# Nanobody variants against a PepSY domain-containing protein

A tyrosine on a helix of this PepSY domain-containing protein marks the binding site, which continues across the neighbouring strands. The binder is a nanobody (VHH). All structures and changes in binding described here are predictions, not measurements.

Target sequence: MASVSSKEDIERESKRVIGALYGNVTDFKVNETFQIPEKGPRQAWDVQVRFMLNGLKYTVDLEIQEKDGQVTNARLLDTMTPL

Starting nanobody: EVQLVESGGGLVQPGGSLRLSCAASGRLSDYDIMAWYRQAPGKGRELVAGINSKGRTAYADSVKGRFTISRDNAKNTLYLQMNSLRPEDTAVYYCVAIKLLWSRHPPTGNGIYSYWGQGTLVTVSS

A model of the two together, with the target as the first chain:
Amino acid sequence: MASVSSKEDIERESKRVIGALYGNVTDFKVNETFQIPEKGPRQAWDVQVRFMLNGLKYTVDLEIQEKDGQVTNARLLDTMTPL
Amino acid sequence: EVQLVESGGGLVQPGGSLRLSCAASGRLSDYDIMAWYRQAPGKGRELVAGINSKGRTAYADSVKGRFTISRDNAKNTLYLQMNSLRPEDTAVYYCVAIKLLWSRHPPTGNGIYSYWGQGTLVTVSS
């Protein structure tokens, strides 16, 4: 997997991962991103994504490694968000 | 895995009301979403209403204001109160429990699991 260092890389990789985990989603959006660690050299991304699946809205938080795009954590933050 | 059994379906006149129940063999709180889906003859399954573990709800546009999803965690039972029923509400209604899962390795398919009841028929006819 290629490194993930740009906004475009984050969107591409997070969408790919969500598709692999949950199947064909719609209305995919990267809502927020934060670097990890918060201070110092960036090692990973904390990426909040939103999407629709089977009529329901999901908000998922992903941890994506910068060096190889590996997802090391995923967490469901919320469902039925009004967006 | 959970077993889900729906009840409360039947024949009702337009404008009438029905309350569907879904008894679960396990704890509802173990699932991320409890939902009702329906399938009308010759059509695909569609979301009717969902409720998450925090009590937040969502509704299909076609049922907003007429249907109310609720749950009783102590009884492990999901409900759908259906008011102002219309002929287009005629369908088999399914109770569904949904769990999202995560793998620690690079993602592979099947990160979402849904468990479906057998369905209960609602017929709205004058």

Numbering is sequential along each chain and follows no antibody scheme. At the start, the binder's CDR3 covers target Tyr22 and its surroundings, CDR1 and CDR2 lie along target Leu76 to Met80, and the framework meets target Asn54 to Leu56. Every edit is in the binder and is made on the best design so far.

Design 1. L100F replaces a CDR3 leucine that rests on target Tyr22, Tyr58 and Leu76. The prediction for L100F is a large improvement, and the edit is kept. Phe100 contacts target Tyr22, Val60, Ala74, Arg75 and Leu76, while binder Ile112 gains target Phe51 and Tyr58. The ring probably fills this hydrophobic patch better, outweighing two hydrogen bonds lost elsewhere.

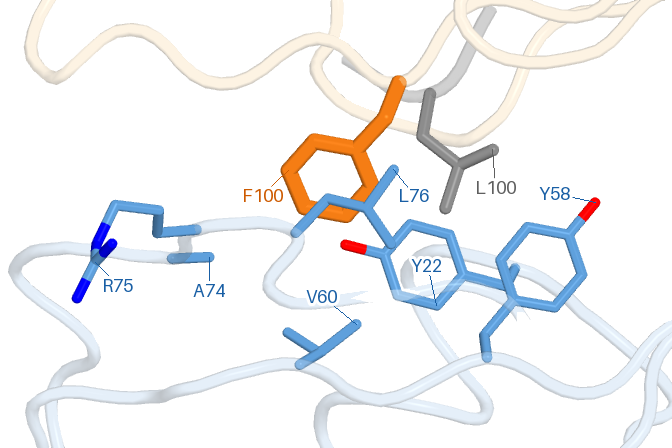
L100F, with the old side chain gray, the new one orange, and target Tyr22, Tyr58, Val60, Ala74, Arg75 and Leu76 blue. Throughout, dashed lines are the polar contacts of just the one model drawn; some don't hold up in repeat predictions, and the text doesn't count them.

Design 2. I112L alters a CDR3 residue nestled against target Tyr22, Phe51, Leu53 and Tyr58. With I112L applied, predicted binding is reduced, and the edit is dropped. Leu112 retains only target Tyr22, and binder Phe100 loses target Val60. The two side chains are isomers, so shape seems to matter here.

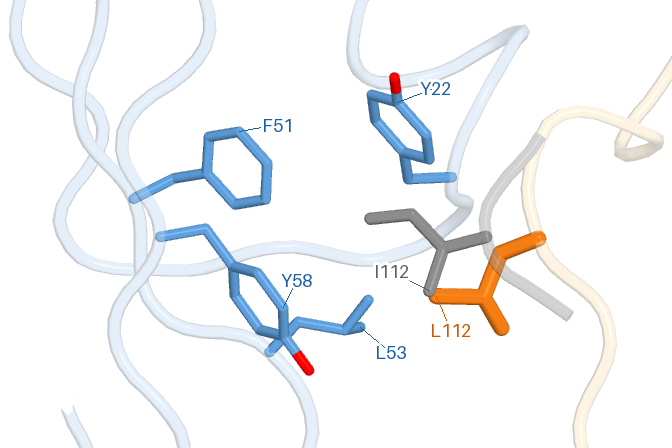
I112L beside target Tyr22, Phe51, Leu53 and Tyr58.

Design 3. P107V replaces a CDR3 proline with no lasting target contact. Its computed effect on binding, judged against the best design so far, is about neutral, and it is not kept. Valine also stays clear of the target, which may be why little changes.

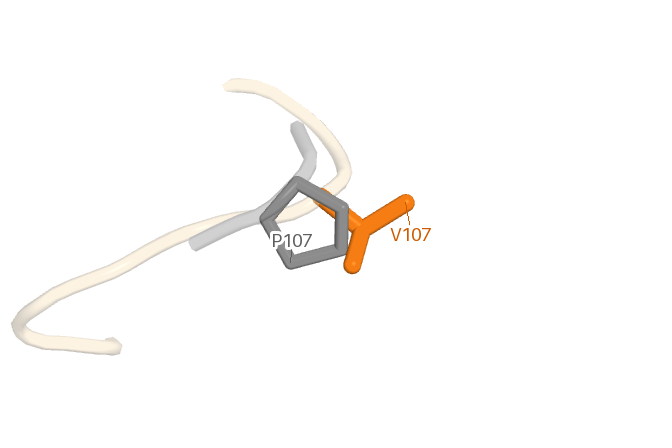
P107V, with no target residue near enough to draw.

Design 4. R104Y and G111A change two CDR3 residues: Arg104 grazes target Thr72, and Gly111 grazes target Leu21 and Tyr22. With the best design so far as the baseline, the pair sharply lowers predicted affinity and is dropped. Tyr104 remains peripheral, Ala111 presses on target Tyr22, and binder Phe100 and Trp102 lose strand contacts. The added methyl may crowd the helix, though neither edit is tested alone.

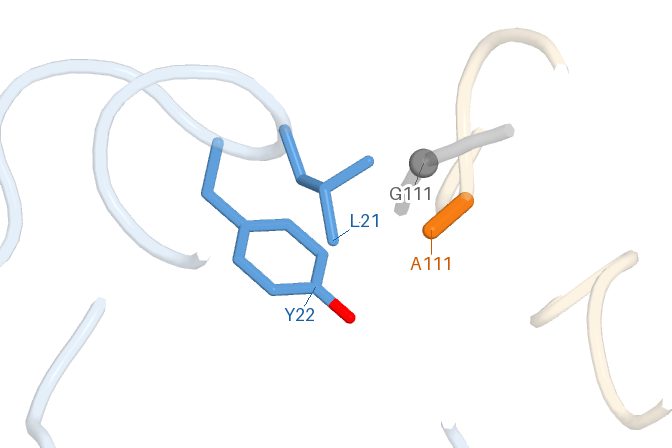
G111A next to target Leu21 and Tyr22.

Design 5. I33L changes a CDR1 residue lying on target Leu56, Tyr58 and Thr79, and N52Q lengthens a CDR2 residue hydrogen-bonded to that threonine. The prediction for the pair is a large setback, and neither is kept. The binder cannot be placed reliably on the target. A longer amide could spoil the hydrogen bonds, or leucine could fit poorly.

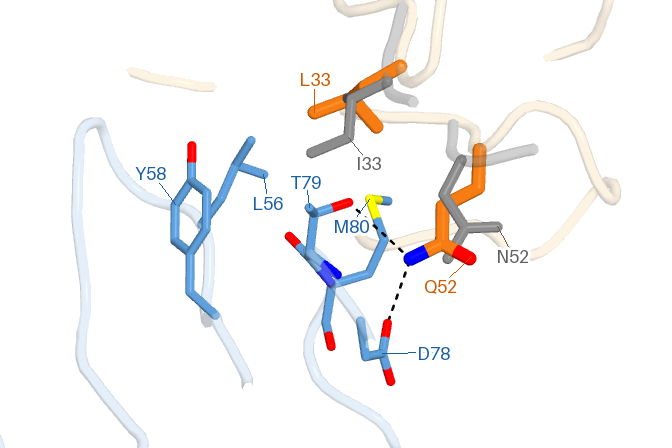
I33L and N52Q with target Leu56, Tyr58, Asp78, Thr79 and Met80.

Design 6. R104N and N110E alter CDR3 residues that brush target Thr72 and Leu21, respectively. With both applied, binding is expected to be reduced, and they are dropped. Asn104 has no stable contact, while Glu110 lies against target Leu21. A charge beside that hydrophobic side chain may be costly, but so may the loss of arginine.

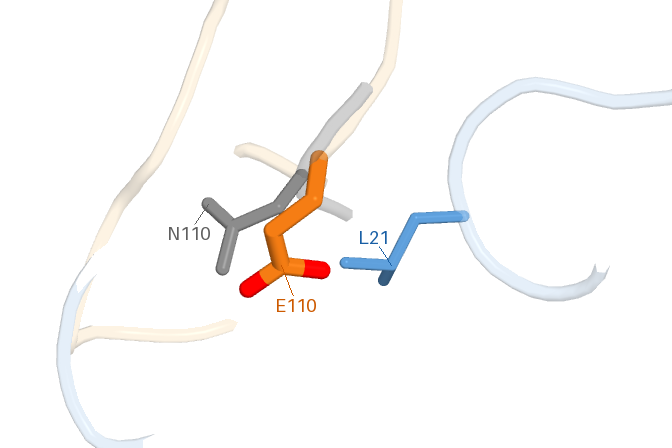
N110E beside target Leu21.

Design 7. I33V trims the residue on target Leu56, Tyr58 and Thr79, and S103L replaces a CDR3 serine with no regular contact. Their modelled effect on binding is an improvement, and both are carried forward. Val33 sits on target Thr79 and Met80, and Leu103 covers target Leu21. Backbone hydrogen bonds now join binder Leu103 to target Ala74 and binder His105 to target Thr72. This strand-like pairing plausibly explains the gain, although the edits are not separated.

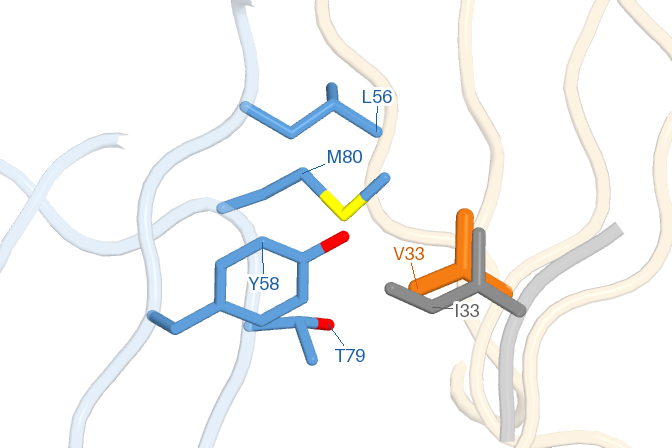
I33V among target Leu56, Tyr58, Thr79 and Met80.

Design 8. P107V is applied again, now that Pro107 lies on target Leu21 and Val71. Relative to the best design so far, it greatly lowers predicted affinity and is dropped. Val107 holds no contact, and binder Leu103 comes off target Leu21. In this setting, the rigid proline probably helps seat the loop.

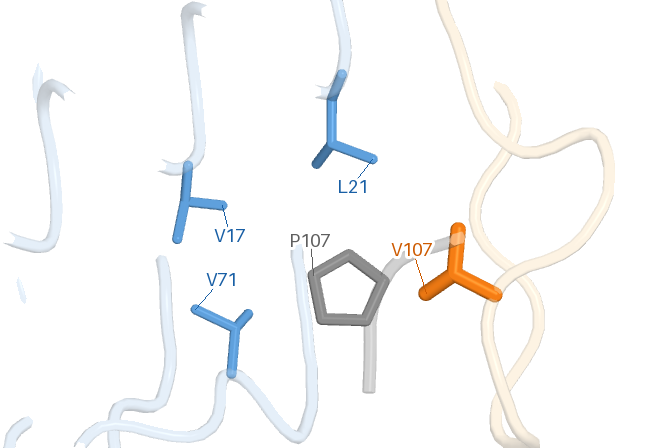
P107V near target Val17, Leu21 and Val71.

Design 9. T57Y enlarges a CDR2 residue that skims target Met80, and P106H replaces a CDR3 proline resting on target Gln70. The computed result is a large setback, and both are discarded. Neither new side chain settles on the target, and binder Leu47 loses target Gly55. A new hydrogen bond from binder Lys54 to the backbone of target Leu77 apparently cannot compensate. Removing the proline may loosen CDR3, though the tyrosine could also contribute.

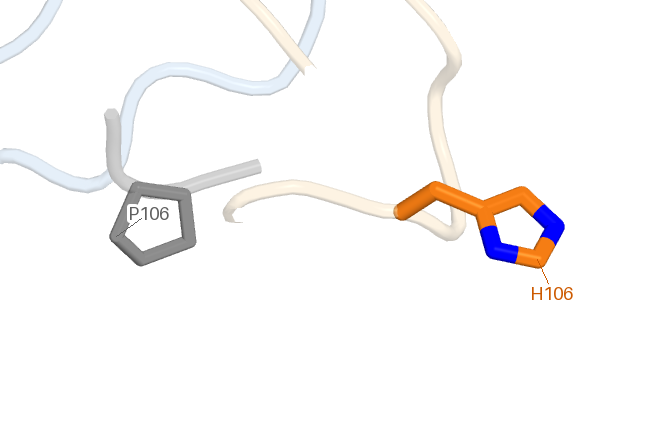
P106H, with the old binder laid onto the new pose and no target residue near enough to draw.

Design 10. P106Q and P107V remove adjacent prolines, the first touching target Gln70 and the second target Leu21 and Val71. With both applied, predicted binding is much reduced, so the prolines stay. Both positions lose their contacts and the binder shifts, consistent with a more flexible loop.

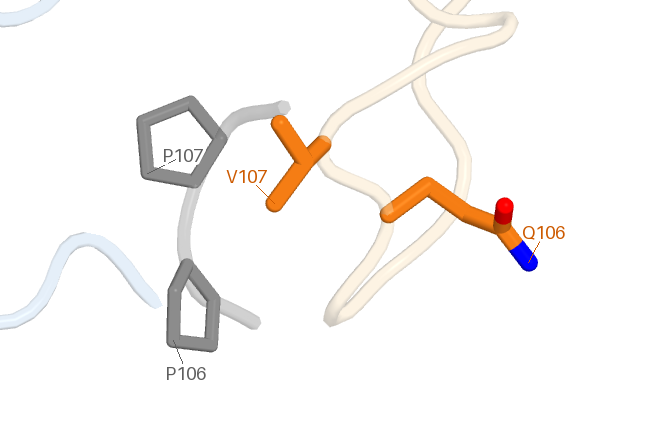
P106Q and P107V, with the old binder laid onto the new pose and no target residue within drawing range.

Design 11. L101V changes a CDR3 residue at the fringe of target Ala74, and I112D replaces the isoleucine on target Tyr22. Their predicted effect on binding is a large reduction, and neither is kept. No dependable bound arrangement emerges. A carboxylate against the hydrophobic patch is a likely cause, but the valine's share is unknown.

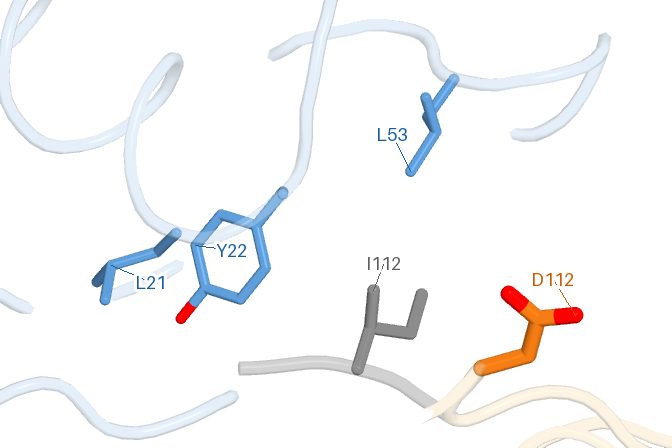
I112D with target Leu21, Tyr22 and Leu53, the variant laid onto the earlier design's pose.

Design 12. W102D replaces a CDR3 tryptophan that hydrogen-bonds to target Asn73 and leans on target Arg75, while P107V replaces the proline on target Leu21 and Val71. Against the best design so far, the pair raises predicted affinity and is carried forward. Asp102 makes only glancing contact, but Val107 spreads over target Leu21, Val71, Thr72 and Asn73, and binder His105 settles against target Thr72. Design 8 differs only in retaining Trp102, so W102D is what makes the valine acceptable. Removing the bulky ring may give that part of the loop room to seat.

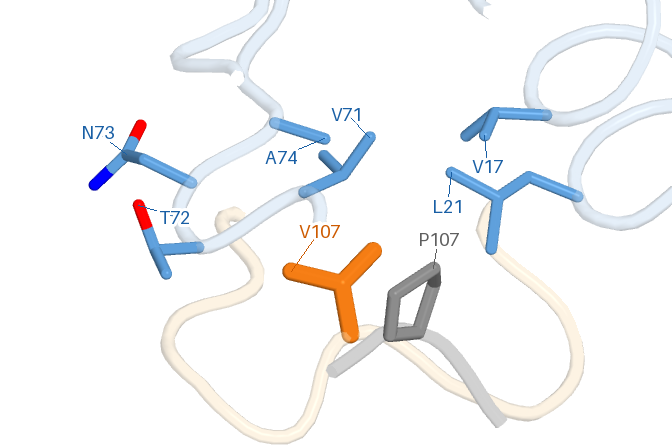
P107V with target Val17, Leu21 and Val71 to Ala74.

Design 13. G50L adds a side chain where CDR2 just reaches target Met80, and L103I alters the leucine that covers target Leu21 and pairs with target Ala74. The prediction is a large setback, and both are dropped. The binder's placement becomes uncertain, so contacts offer no explanation. Leu50 may lack room, or Ile103 may branch too close to the backbone to fit.

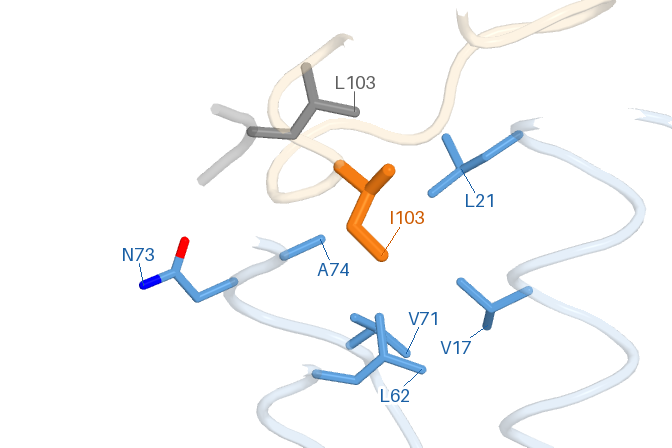
L103I among target Val17, Leu21, Leu62, Val71, Asn73 and Ala74.

Design 14. I98T changes a CDR3 residue in faint contact with target Leu56 and Tyr58, and V107T changes the valine on target Leu21 and Val71 to Asn73. With these applied, modelled binding is greatly reduced, and neither is kept. Neither threonine holds a contact, and the binder moves. A hydroxyl probably suits one or both of these nonpolar surroundings poorly.

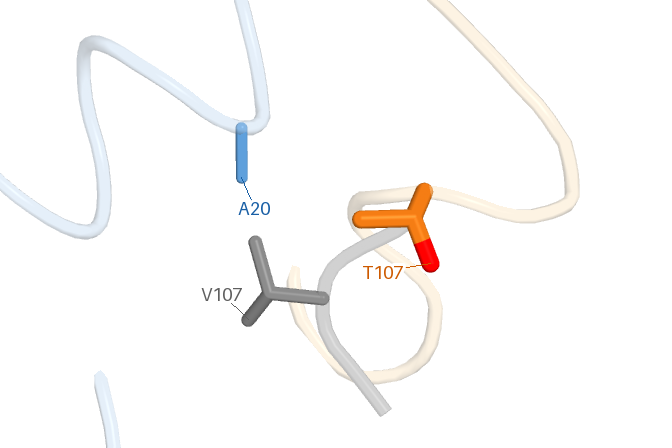
V107T near target Ala20, with the old binder laid onto the new pose.

Design 15. F100D replaces the ring on target Tyr22, Tyr58 and Leu76, and R104Y replaces an arginine that grazes target Thr72 and Asn73. Their computed effect on binding is a large reduction, and both are discarded. No reliable complex is predicted. Burying a charge in place of the ring is a plausible cause, though R104Y also appears in design 4 and may share the blame.

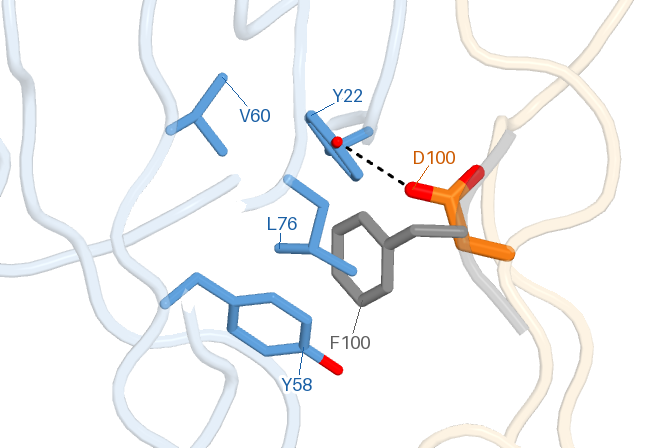
F100D beside target Tyr22, Tyr58, Val60 and Leu76.

Design 16. D102F replaces the aspartate that lightly meets target Ala74, Arg75 and Leu76. With the best design so far as the baseline, it steeply lowers predicted affinity and is dropped. Phe102 lies across target Val71 to Ala74, so the added contacts alone do not explain the loss. The ring may compete for the surface used by binder Val107, which would also fit design 8.

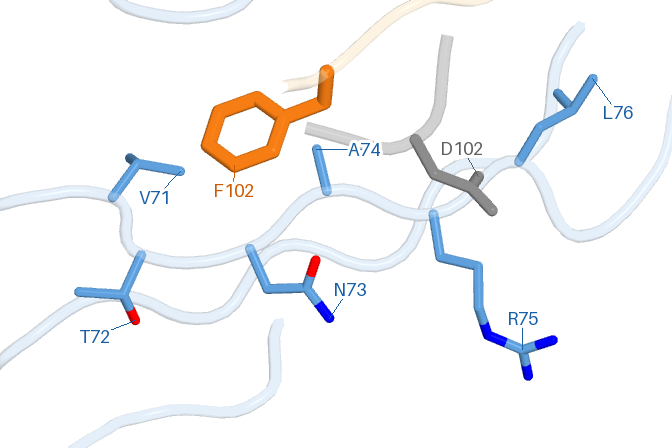
D102F along target Val71 to Leu76.

Design 12 is the best overall, with far better predicted binding than the start. It carries I33V, L100F, W102D, S103L and P107V.

Final nanobody: EVQLVESGGGLVQPGGSLRLSCAASGRLSDYDVMAWYRQAPGKGRELVAGINSKGRTAYADSVKGRFTISRDNAKNTLYLQMNSLRPEDTAVYYCVAIKFLDLRHPVTGNGIYSYWGQGTLVTVSS

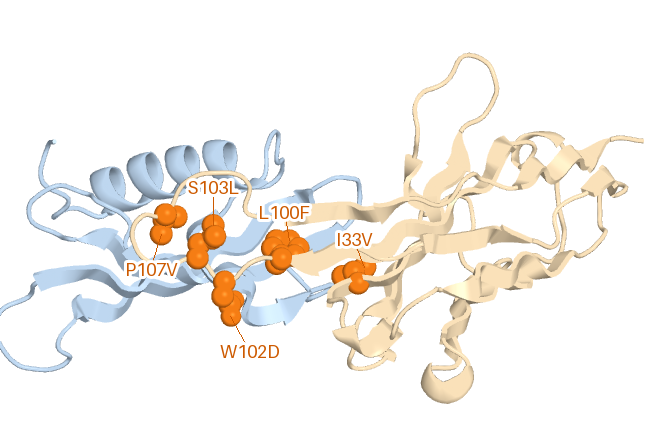
The final complex, with the target pale blue, the binder pale orange and side chains that differ from the start as orange spheres.

The predictions favor a CDR3 that covers target Leu21 and Tyr22 with closely fitted hydrophobic side chains: an aromatic ring at binder position 100, leucine at 103 and isoleucine at 112. They also favor backbone pairing of binder residues 103 and 105 with target Ala74 and Thr72. Binder positions 102 and 107 are best chosen together, with valine at 107 favored alongside the small aspartate at 102. Elsewhere, binder Val33 and Asn52 supply compact packing and hydrogen bonds at target Thr79 and Met80, while the unedited framework residues Tyr37 and Leu47 hold target Asn54 to Leu56.

In the binder, the predictions disfavor leucine at 112 and an aromatic residue at 102 with Val107 in the strand-paired loop. On the weaker evidence of paired edits, they also disfavor aspartate at 100 or 112, threonine at 98 or 107, added bulk at Gly50 or Gly111, and loss of Pro106.